Target, Protein C10 from Aspidochirotida: MSLHMEPKLSLEDTKAALTDILDALLAPANKEKLDDARKVAGNDMMKMMHHVFPLVTKIQQEVIQKHGFGSEGEDAIKFVQTVRQYEIQDAEVAQLALRLKSNFLPPHPTMAPPQTP

Starting minibinder: SDEEIKKLARYAVLYVALETDPKPYSEKEIKEIGKSFFSKMKGLSKEEIEELTKLFAKFFNLK

The two are predicted to dock like this:
């Protein structure tokens, strides 16, 4: 059961990396900073991108460096694209990805970004 | 600034990639998704939206 030909991580390593990111986001000091940032941002996506997204992505980038990725912003994108490849094939990856996504969401559902066409 | 625009485009890709179905999208579809996302944000000029959309499409196709 080959998942694909190119990803930097195996399925199990991808699950481990997602779990590590989620654990880091829930750590008390990080959660406090994220909660404060979400209060500032409210339901404004521009404010989310200025106050919340930098904190979430910093943690993500630090964790994925332990899993063989570089330190550039593009490396975080490559990691998420790896996740998307496994998400098709594995329900656990899909659930972990959903939890990661919730850390980027504004608190009010009416501010949800547009869905795909 | 150029660096702020790149950061916004990367953040948008990270968020949208987690939201969208994990399937291949054409460049046209990716640009439509990005433009829709940025057009709903406050404080962006038409020129900034066009630049962000171009970068969004570039970054969305990274592997």
């Amino acid at each position: 059961m080959s998942l694909h030909m190119e990803p930097k991580l195996s399925l199990e390593d991808t699950k481990a990396a997602l779990t590590d990111i989620l654990d880091a986001l829930l750590a008390p000091a990080n959660k406090e900073k994220l909660d404060d940032a979400r209060k500032v941002a409210g339901n404004d996506m521009m404010k989310m991108m200025h106050h919340v997204f930098p904190l979430v992505t910093k943690i993500q980038q630090e964790v994925i460096q332990k899993h063989g990725f570089g330190s550039e912003g593009e490396d975080a994108i490559k990691f998420v694209q790896t996740v998307r490849q496994y998400e098709i094939q594995d329900a656990e990856v899909a659930q972990l990805a959903l939890r990661l996504k919730s850390n980027f969401l504004p608190p009010h559902p009416t501010m949800a970004p547009p869905q795909t066409p | 600034s150029d660096e702020e625009i790149k950061k916004l485009a990367r953040y948008a890709v990270l968020y949208v990639a987690l939201e969208t179905d994990p399937k291949p999208y054409s460049e046209k579809e990716i640009k439509e998704i990005g433009k829709s996302f940025f057009s709903k944000m406050k404080g962006l000029s038409k020129e900034e939206i066009e630049e962000l959309t171009k970068l969004f499409a570039k970054f969305f196709n990274l592997k």

All structures here are models, so every effect on binding is a prediction rather than a measurement.

## Mutant 1

The starting design, the first template, received Y11→L/A12→G/A17→P in helix 1. Y11 had packed against target M49, F53, P54 and T57, A12 had grazed target M49, and A17 had rested on target R84 and shared a backbone hydrogen bond with it.

The mutant underperformed badly in silico and was dropped. It had no reliable bound structure. Glycine and proline both weaken helices, so the main binding helix may have been disrupted just as it lost an aromatic contact.

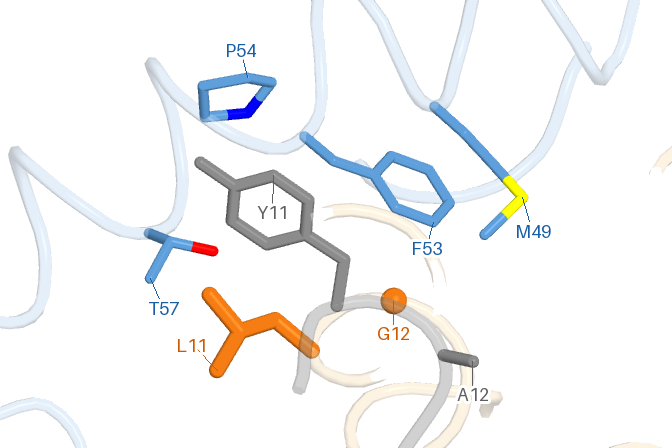
Y11→L and A12→G near target M49, F53, P54 and T57, with old side chains gray, new ones orange and target residues blue. Dashes in these pictures mark polar contacts in a single prediction; a bond that most other predictions lack is treated as absent in the text.

## Mutant 2

Next came Y15→L/P22→Q/S36→I. Y15, on helix 1, had lain against target M45, F53, F104 and L105, and loop residue P22 against target R84 and I88. S36, on helix 2, had no consistent partner.

The predicted effect was strongly negative, and the template stayed. No dependable pose emerged. Reduced packing or a looser loop could have been responsible, but the changes could not be separated.

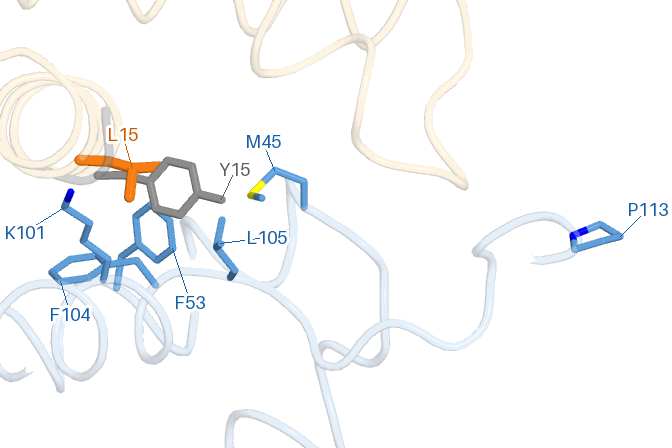
Y15→L beside target M45, F53, K101, F104, L105 and P113.

## Mutant 3

V13→W/I33→Q altered a helix 1 valine that touched target I77 and a helix 2 isoleucine with no lasting target contact.

This pair was predicted to bind much worse and was discarded. Its placement on the target was uncertain. Tryptophan may have been too bulky, or glutamine may have weakened the binder's own hydrophobic packing.

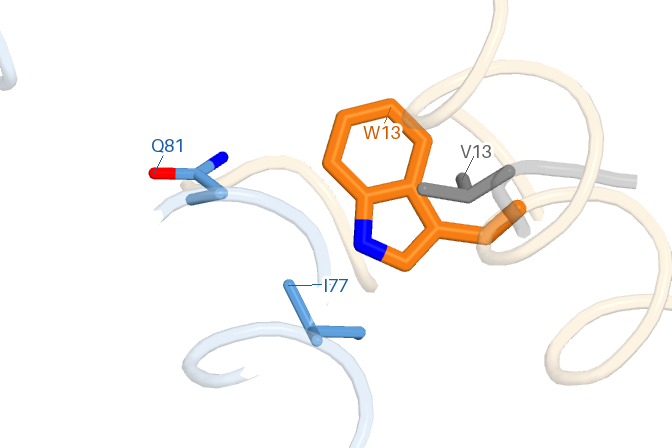
V13→W near target I77 and Q81.

## Mutant 4

In A12→W/P22→Y/Y25→T, helix residue A12 had only brushed target M49. In the following loop, P22 had packed on target R84 and I88, while Y25 had hardly reached R84.

The changes were predicted to destabilize the complex severely and were not kept. Modelling produced no trustworthy pose. A tryptophan in the space of an alanine plausibly crowded the interface, although the loop changes may also have mattered.

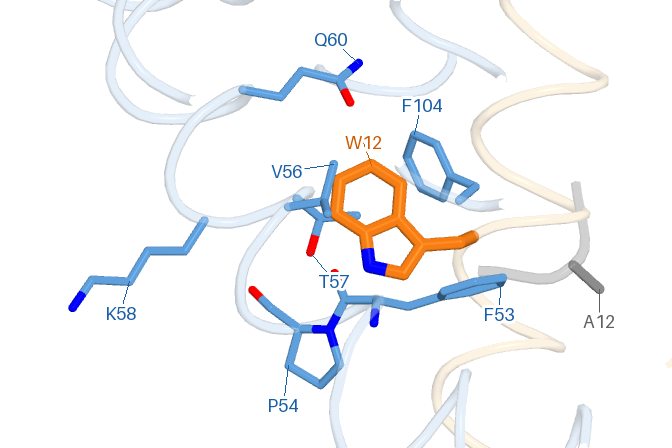
A12→W laid onto the template's pose, with target F53, P54, V56, T57, K58, Q60 and F104.

## Mutant 5

T20→I/K23→R changed the loop after helix 1. T20 had hydrogen-bonded to target R84 through both backbone and side chain, whereas K23 had scarcely touched it.

The mutant outperformed the starting design in silico and became the template. I20 made little contact with target R84, and R23 now formed a backbone hydrogen bond with it. The threonine hydroxyl thus seemed dispensable. The loop may have settled more favorably, but the contacts did not clearly explain the gain.

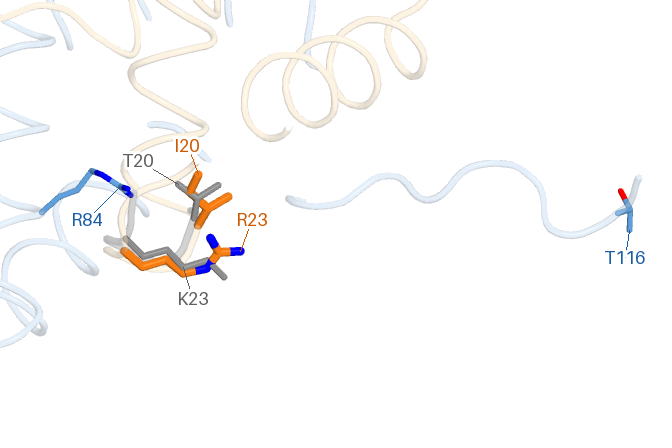
T20→I and K23→R near target R84 and T116.

## Mutant 6

The new template received A17→M/D21→P/F59→Y. Helix residue A17 and loop residue D21 had each shared a backbone hydrogen bond with target R84, and F59, on helix 3, had packed on target I77.

The predicted effect was positive, and all three changes were carried forward. M17 and P21 kept the backbone bonds, and M17 also spread across target I77, V80, Q81 and R84. Y59 reached target E74 as well as I77. Binder L62 gained a backbone hydrogen bond with target Q81, while binder L14 lost touch with target T57. Methionine probably covered surface that alanine had left open, and proline may have stiffened the loop, though neither was tested alone.

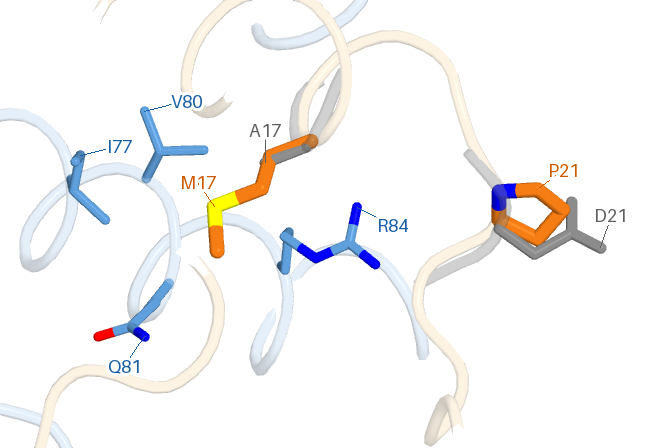
A17→M and D21→P beside target I77, V80, Q81 and R84.

## Mutant 7

Y11→I/L18→A shortened two helix 1 side chains. Y11 had covered target M49, F53, P54 and T57, and L18 had sat among target V80, L100, K101 and F104.

The mutant was predicted to bind worse, so the template was retained. I11 no longer reached target T57, and A18 lost target V80 and L100. Binder L14 regained target T57, but binder L8, E19 and M41 each shed packing. The smaller side chains probably left hydrophobic surface underfilled.

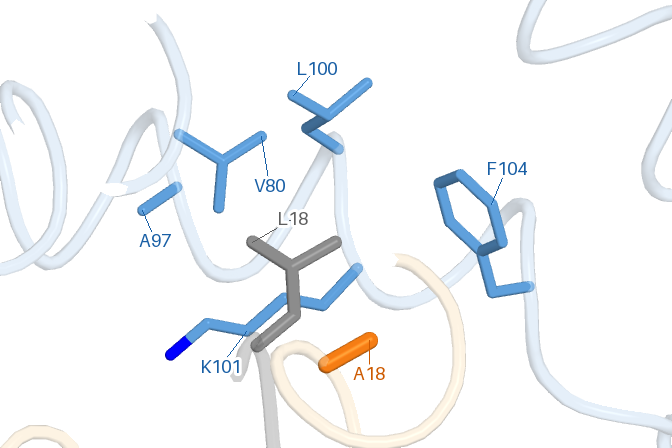
L18→A among target V80, A97, L100, K101 and F104.

## Mutant 8

L14→H/R23→H introduced histidines in helix 1 and the loop. L14 had packed on target A76, I77 and V80, and R23 by now only skimmed target R84.

The pair underperformed in silico and was set aside. H14 hydrogen-bonded to target Q60 and touched A76, V80 and F104, but gave up I77. H23 remained marginal. The new bond probably did not repay the cost of burying a polar ring in a largely nonpolar site.

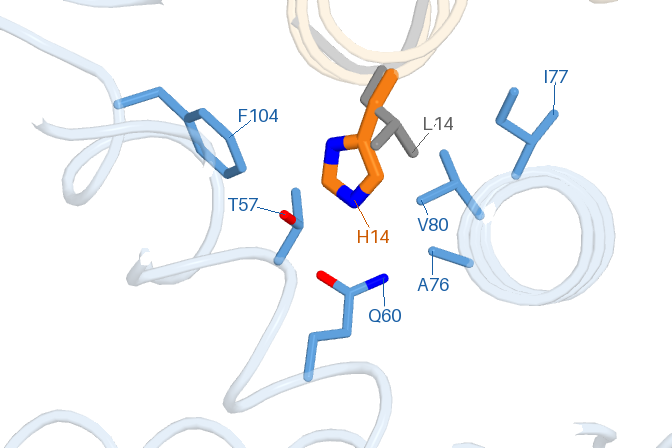
L14→H with target T57, Q60, A76, I77, V80 and F104.

## Mutant 9

R10→Y/I20→M followed. R10, on helix 1, had lain along target G73, E74 and I77, and I20 in this template shared a backbone hydrogen bond with target R84.

A large negative effect was predicted, and neither change was kept. M20 preserved its bond. Y10 hydrogen-bonded to target Q61 but left E74, as did binder Y59, and binder M17 and P22 lost packing on target I77 and R84, respectively. New hydrogen bonds from binder E4 and K63 to target H50 and K78 did not compensate. Arginine's positive charge may have suited the acidic E74.

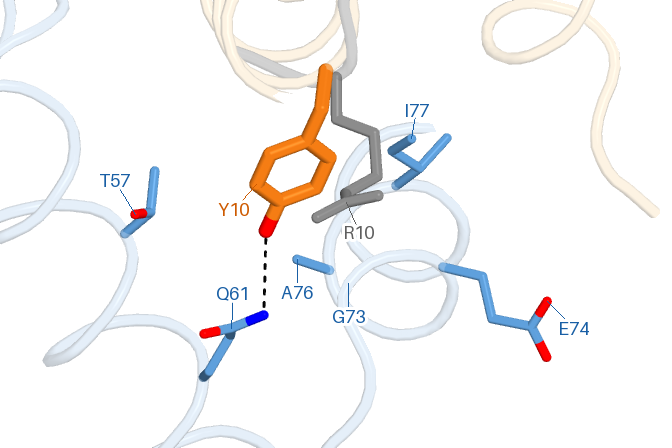
R10→Y near target T57, Q61, G73, E74, A76 and I77.

## Mutant 10

Y15→I/E19→S changed successive turns of helix 1. Y15 had contacted target M45, F53, F104 and L105, and E19 had packed on target K101.

This mutant was predicted to bind better and took over as the template. I15 touched only target F53 and F104, S19 hardly met target K101, and binder F37 lost target M45. The contacts therefore did not account for the gain. A compact nonpolar side chain may have fitted well against the phenylalanines. If so, leucine's showing in mutant 2 reflected its different shape or the changes accompanying it.

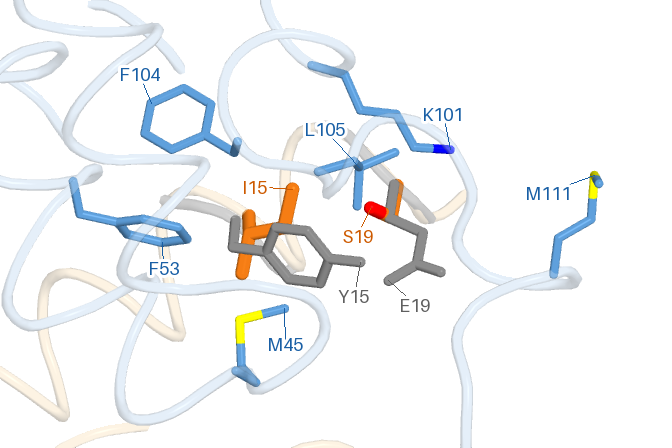
Y15→I and E19→S near target M45, F53, K101, F104, L105 and M111.

## Mutant 11

Y11→L/Y59→H replaced the helix 1 tyrosine lying on target M49, F53, P54 and T57 and the helix 3 tyrosine lying on target E74 and I77.

Marked destabilization of the complex was predicted, leaving the template in place. L11 held only target F53 and T57, whereas H59 kept its predecessor's partners. Binder L8 also lost target M46, and binder R10 lost target E74. Leucine apparently covered too little of its patch, though histidine may have shared the blame.

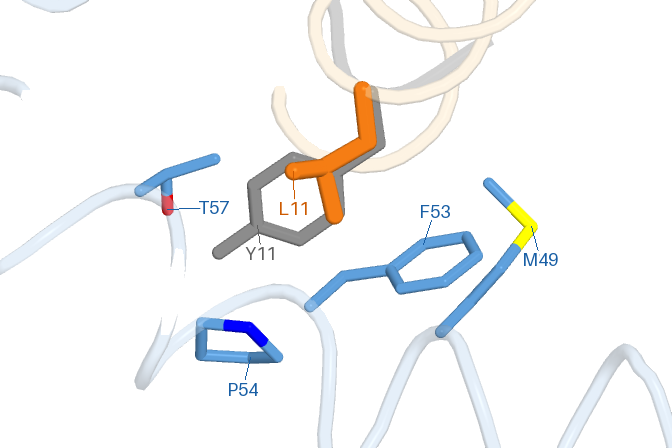
Y11→L against target M49, F53, P54 and T57.

## Mutant 12

In L14→F/I20→E/L44→W, helix residue L14 had packed on target A76, I77 and V80. Of the loop residues, I20 had a backbone hydrogen bond with target R84, and L44 touched target M46.

The mutant fell far below the template in silico and was dropped. With no credible pose, the cause remained open. Larger rings in place of the leucines may have kept the surfaces from closing together.

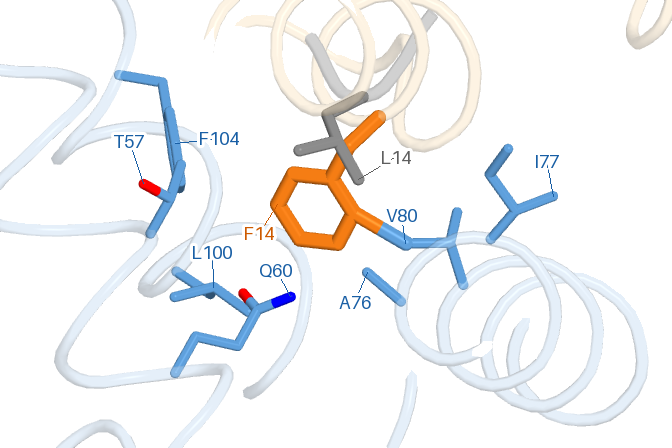
L14→F among target T57, Q60, A76, I77, V80, L100 and F104.

## Mutant 13

L8→N/I20→P altered a helix 1 leucine resting on target M46 and M49, and the loop residue whose backbone bond was with target R84.

Binding was predicted to be much worse, and the template stood. The model could not place this binder with confidence. Asparagine is a poor match for methionines, and proline, which restricts the backbone and lacks an amide hydrogen, may have distorted the loop.

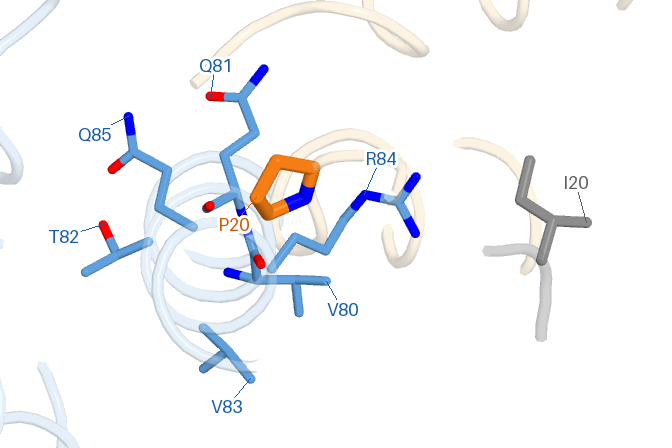
I20→P laid onto the template's pose, with target V80, Q81, T82, V83, R84 and Q85.

## Mutant 14

Y11→F/M41→W removed the hydroxyl from the ring on target M49, F53, P54 and T57, and enlarged a loop residue that had touched target M45 and M46.

The predicted effect was large and negative, so neither change went forward. F11 kept the tyrosine's partners. W41 added target M49, but binder F37 lost that residue and binder L44 lost target M46. Tryptophan may have displaced its neighbors, although a role for the missing hydroxyl could not be excluded.

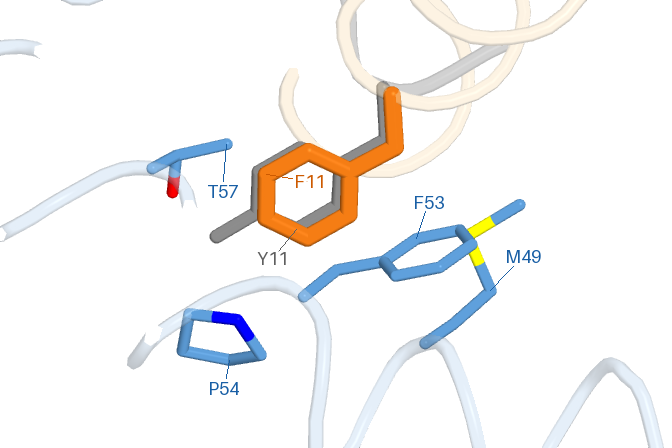
Y11→F against target M49, F53, P54 and T57.

## Mutant 15

I20→V/Y59→E trimmed the loop residue bonded to target R84 and put an acid where Y59 had packed on target E74 and I77.

The pair was predicted to destabilize the complex and was not adopted. V20 kept the backbone bond and touched target T116. E59 retained only target I77, and binder R10 lost target E74. Repulsion from E74, together with the loss of the ring, was a plausible cause.

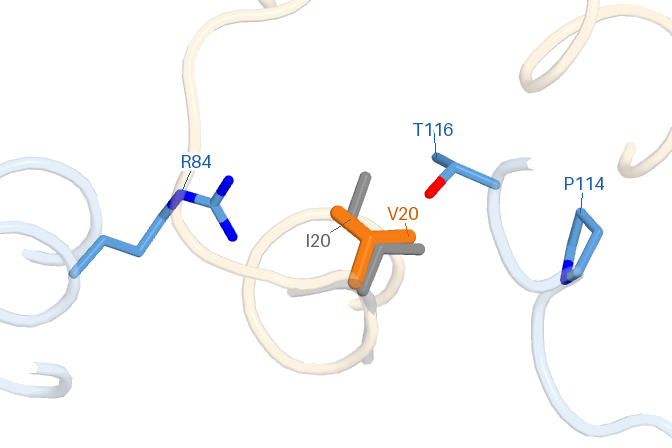
I20→V near target R84, P114 and T116.

## Mutant 16

P21→A/F60→Y changed two residues with backbone hydrogen bonds, P21 in the loop to target R84 and F60 on helix 3 to target Q81.

The mutant underperformed by a wide margin in silico and was discarded. It yielded no reliable complex to explain why. Alanine may have loosened the loop, or the added hydroxyl may have disturbed the packing of helix 3.

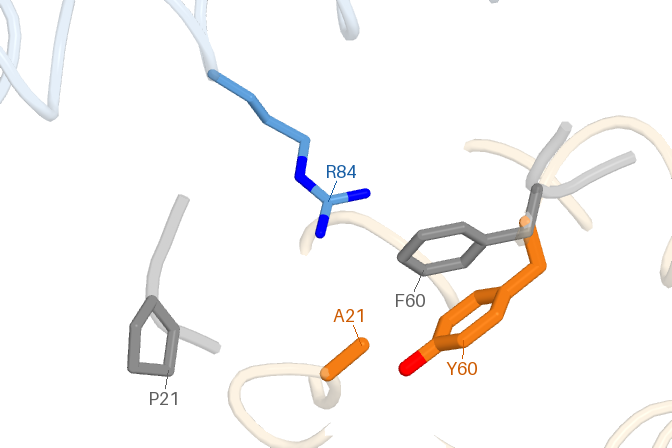
F60→Y and P21→A, with target R84.

## Mutant 17

M17→L/S19→Q/I20→V clustered around the end of helix 1. M17 had covered target I77, V80, Q81 and R84, S19 had grazed target K101, and both M17 and I20 had backbone bonds with R84.

The predicted effect was about neutral, and the template was kept. The backbone bonds to target R84 survived. L17 lost target I77 and binder L62 lost its bond with target Q81, while Q19 packed on target K101 and V20 on target P114. Gains and losses may have cancelled. The tolerance of V20 here also pointed toward Y59→E as the liability in mutant 15.

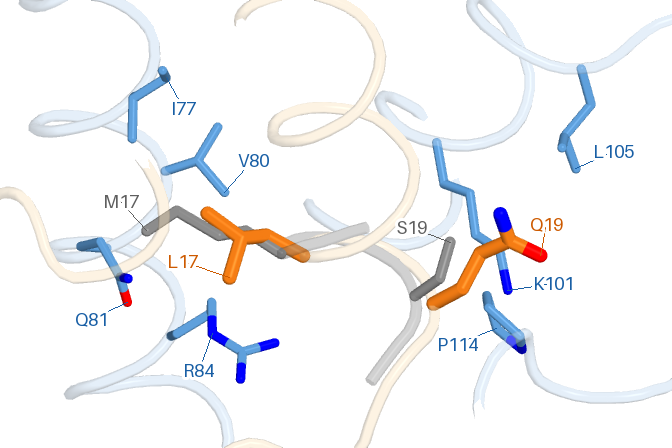
M17→L and S19→Q near target I77, V80, Q81, R84, K101, L105 and P114.

## Mutant 18

Y11→W/Y59→V enlarged the ring on target M49, F53, P54 and T57 and removed the one on target E74 and I77.

This mutant was predicted to bind far worse and was dropped. W11 kept the same partners and added a hydrogen bond to target T57. V59 touched only target I77, and binder R10 lost target E74, as it had with histidine or glutamate at 59. Y59 may therefore have helped position R10, though a poor tryptophan fit was also possible.

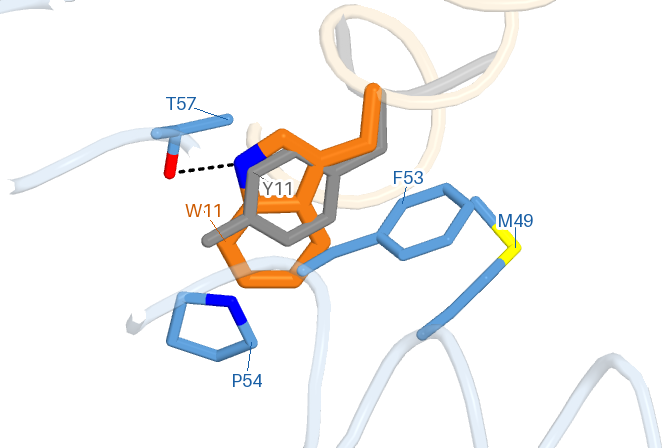
Y11→W against target M49, F53, P54 and T57.

## Mutant 19

P22→V/L62→F changed two loop residues. P22 had packed on target R84 and I88. L62 had packed on target E74 and I77 and shared a backbone hydrogen bond with target Q81.

The pair underperformed in silico, and the template remained. V22 added target E87, while F62 exchanged target I77 for K78 and lost the Q81 bond. The ring may have pulled the binder's tail out of place, and valine may have made its loop less rigid.

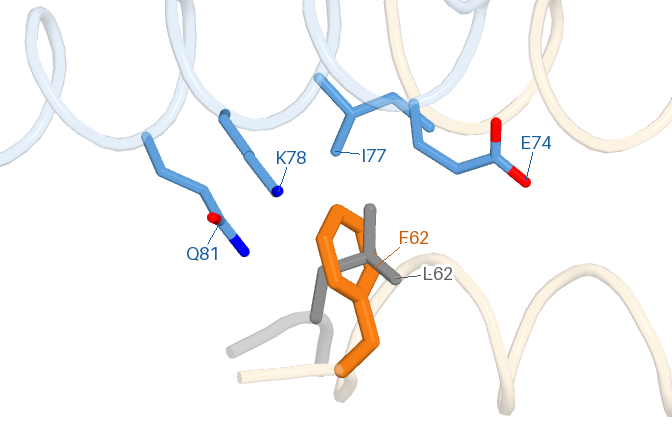
L62→F beside target E74, I77, K78 and Q81.

## The resulting design

Mutant 10 was the best overall, with this sequence: SDEEIKKLARYAVLIVMLSIPPRPYSEKEIKEIGKSFFSKMKGLSKEEIEELTKLFAKYFNLK

It carried Y15→I/A17→M/E19→S/T20→I/D21→P/K23→R/F59→Y, had a confidently modelled interface, and was predicted to bind far better than the starting design.

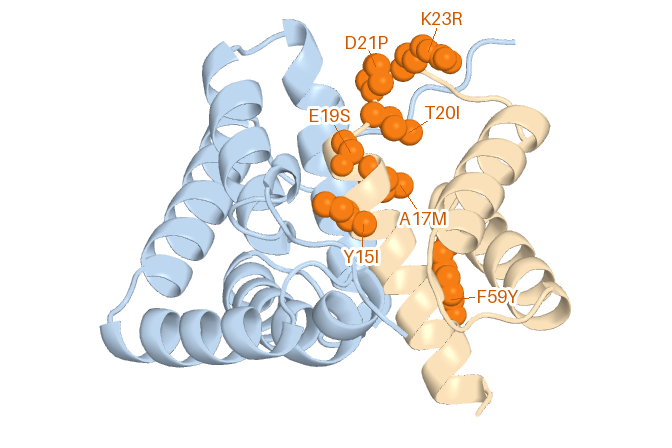
The final complex, with the target pale blue, the binder pale orange and the side chains that differ from the start as orange spheres.

## What the target wants

The predictions favored an intact helix 1 with a well-fitted, mostly nonpolar face, although every mutant combined changes and single-position preferences remained inferences. That face placed L8 on target M46 and M49, Y11 on the patch around target F53, V13 and L14 on target I77, I15 on target F53 and F104, and L18 on target V80, L100 and F104. Methionine at 17 covered the surface from target I77 to R84, with leucine apparently tolerated. No mutant replacing Y11 matched its template.

Beyond that face, the models favored backbone hydrogen bonds with target R84, from a loop with isoleucine or valine at 20 and prolines at 21 and 22. They also favored R10, Y59 and L62 around target E74 and I77, F60 by target Q81, and the flexible M41 and L44 on target M46.

Changes to avoid, on these predictions, were glycine or proline within helix 1, bulky rings at binder positions 12, 13, 14, 41 and 44, polar residues at 8 and 14, alanine at 18, and an acid facing target E74. An added hydrogen bond or a wider set of contacts did not by itself bring better predicted binding.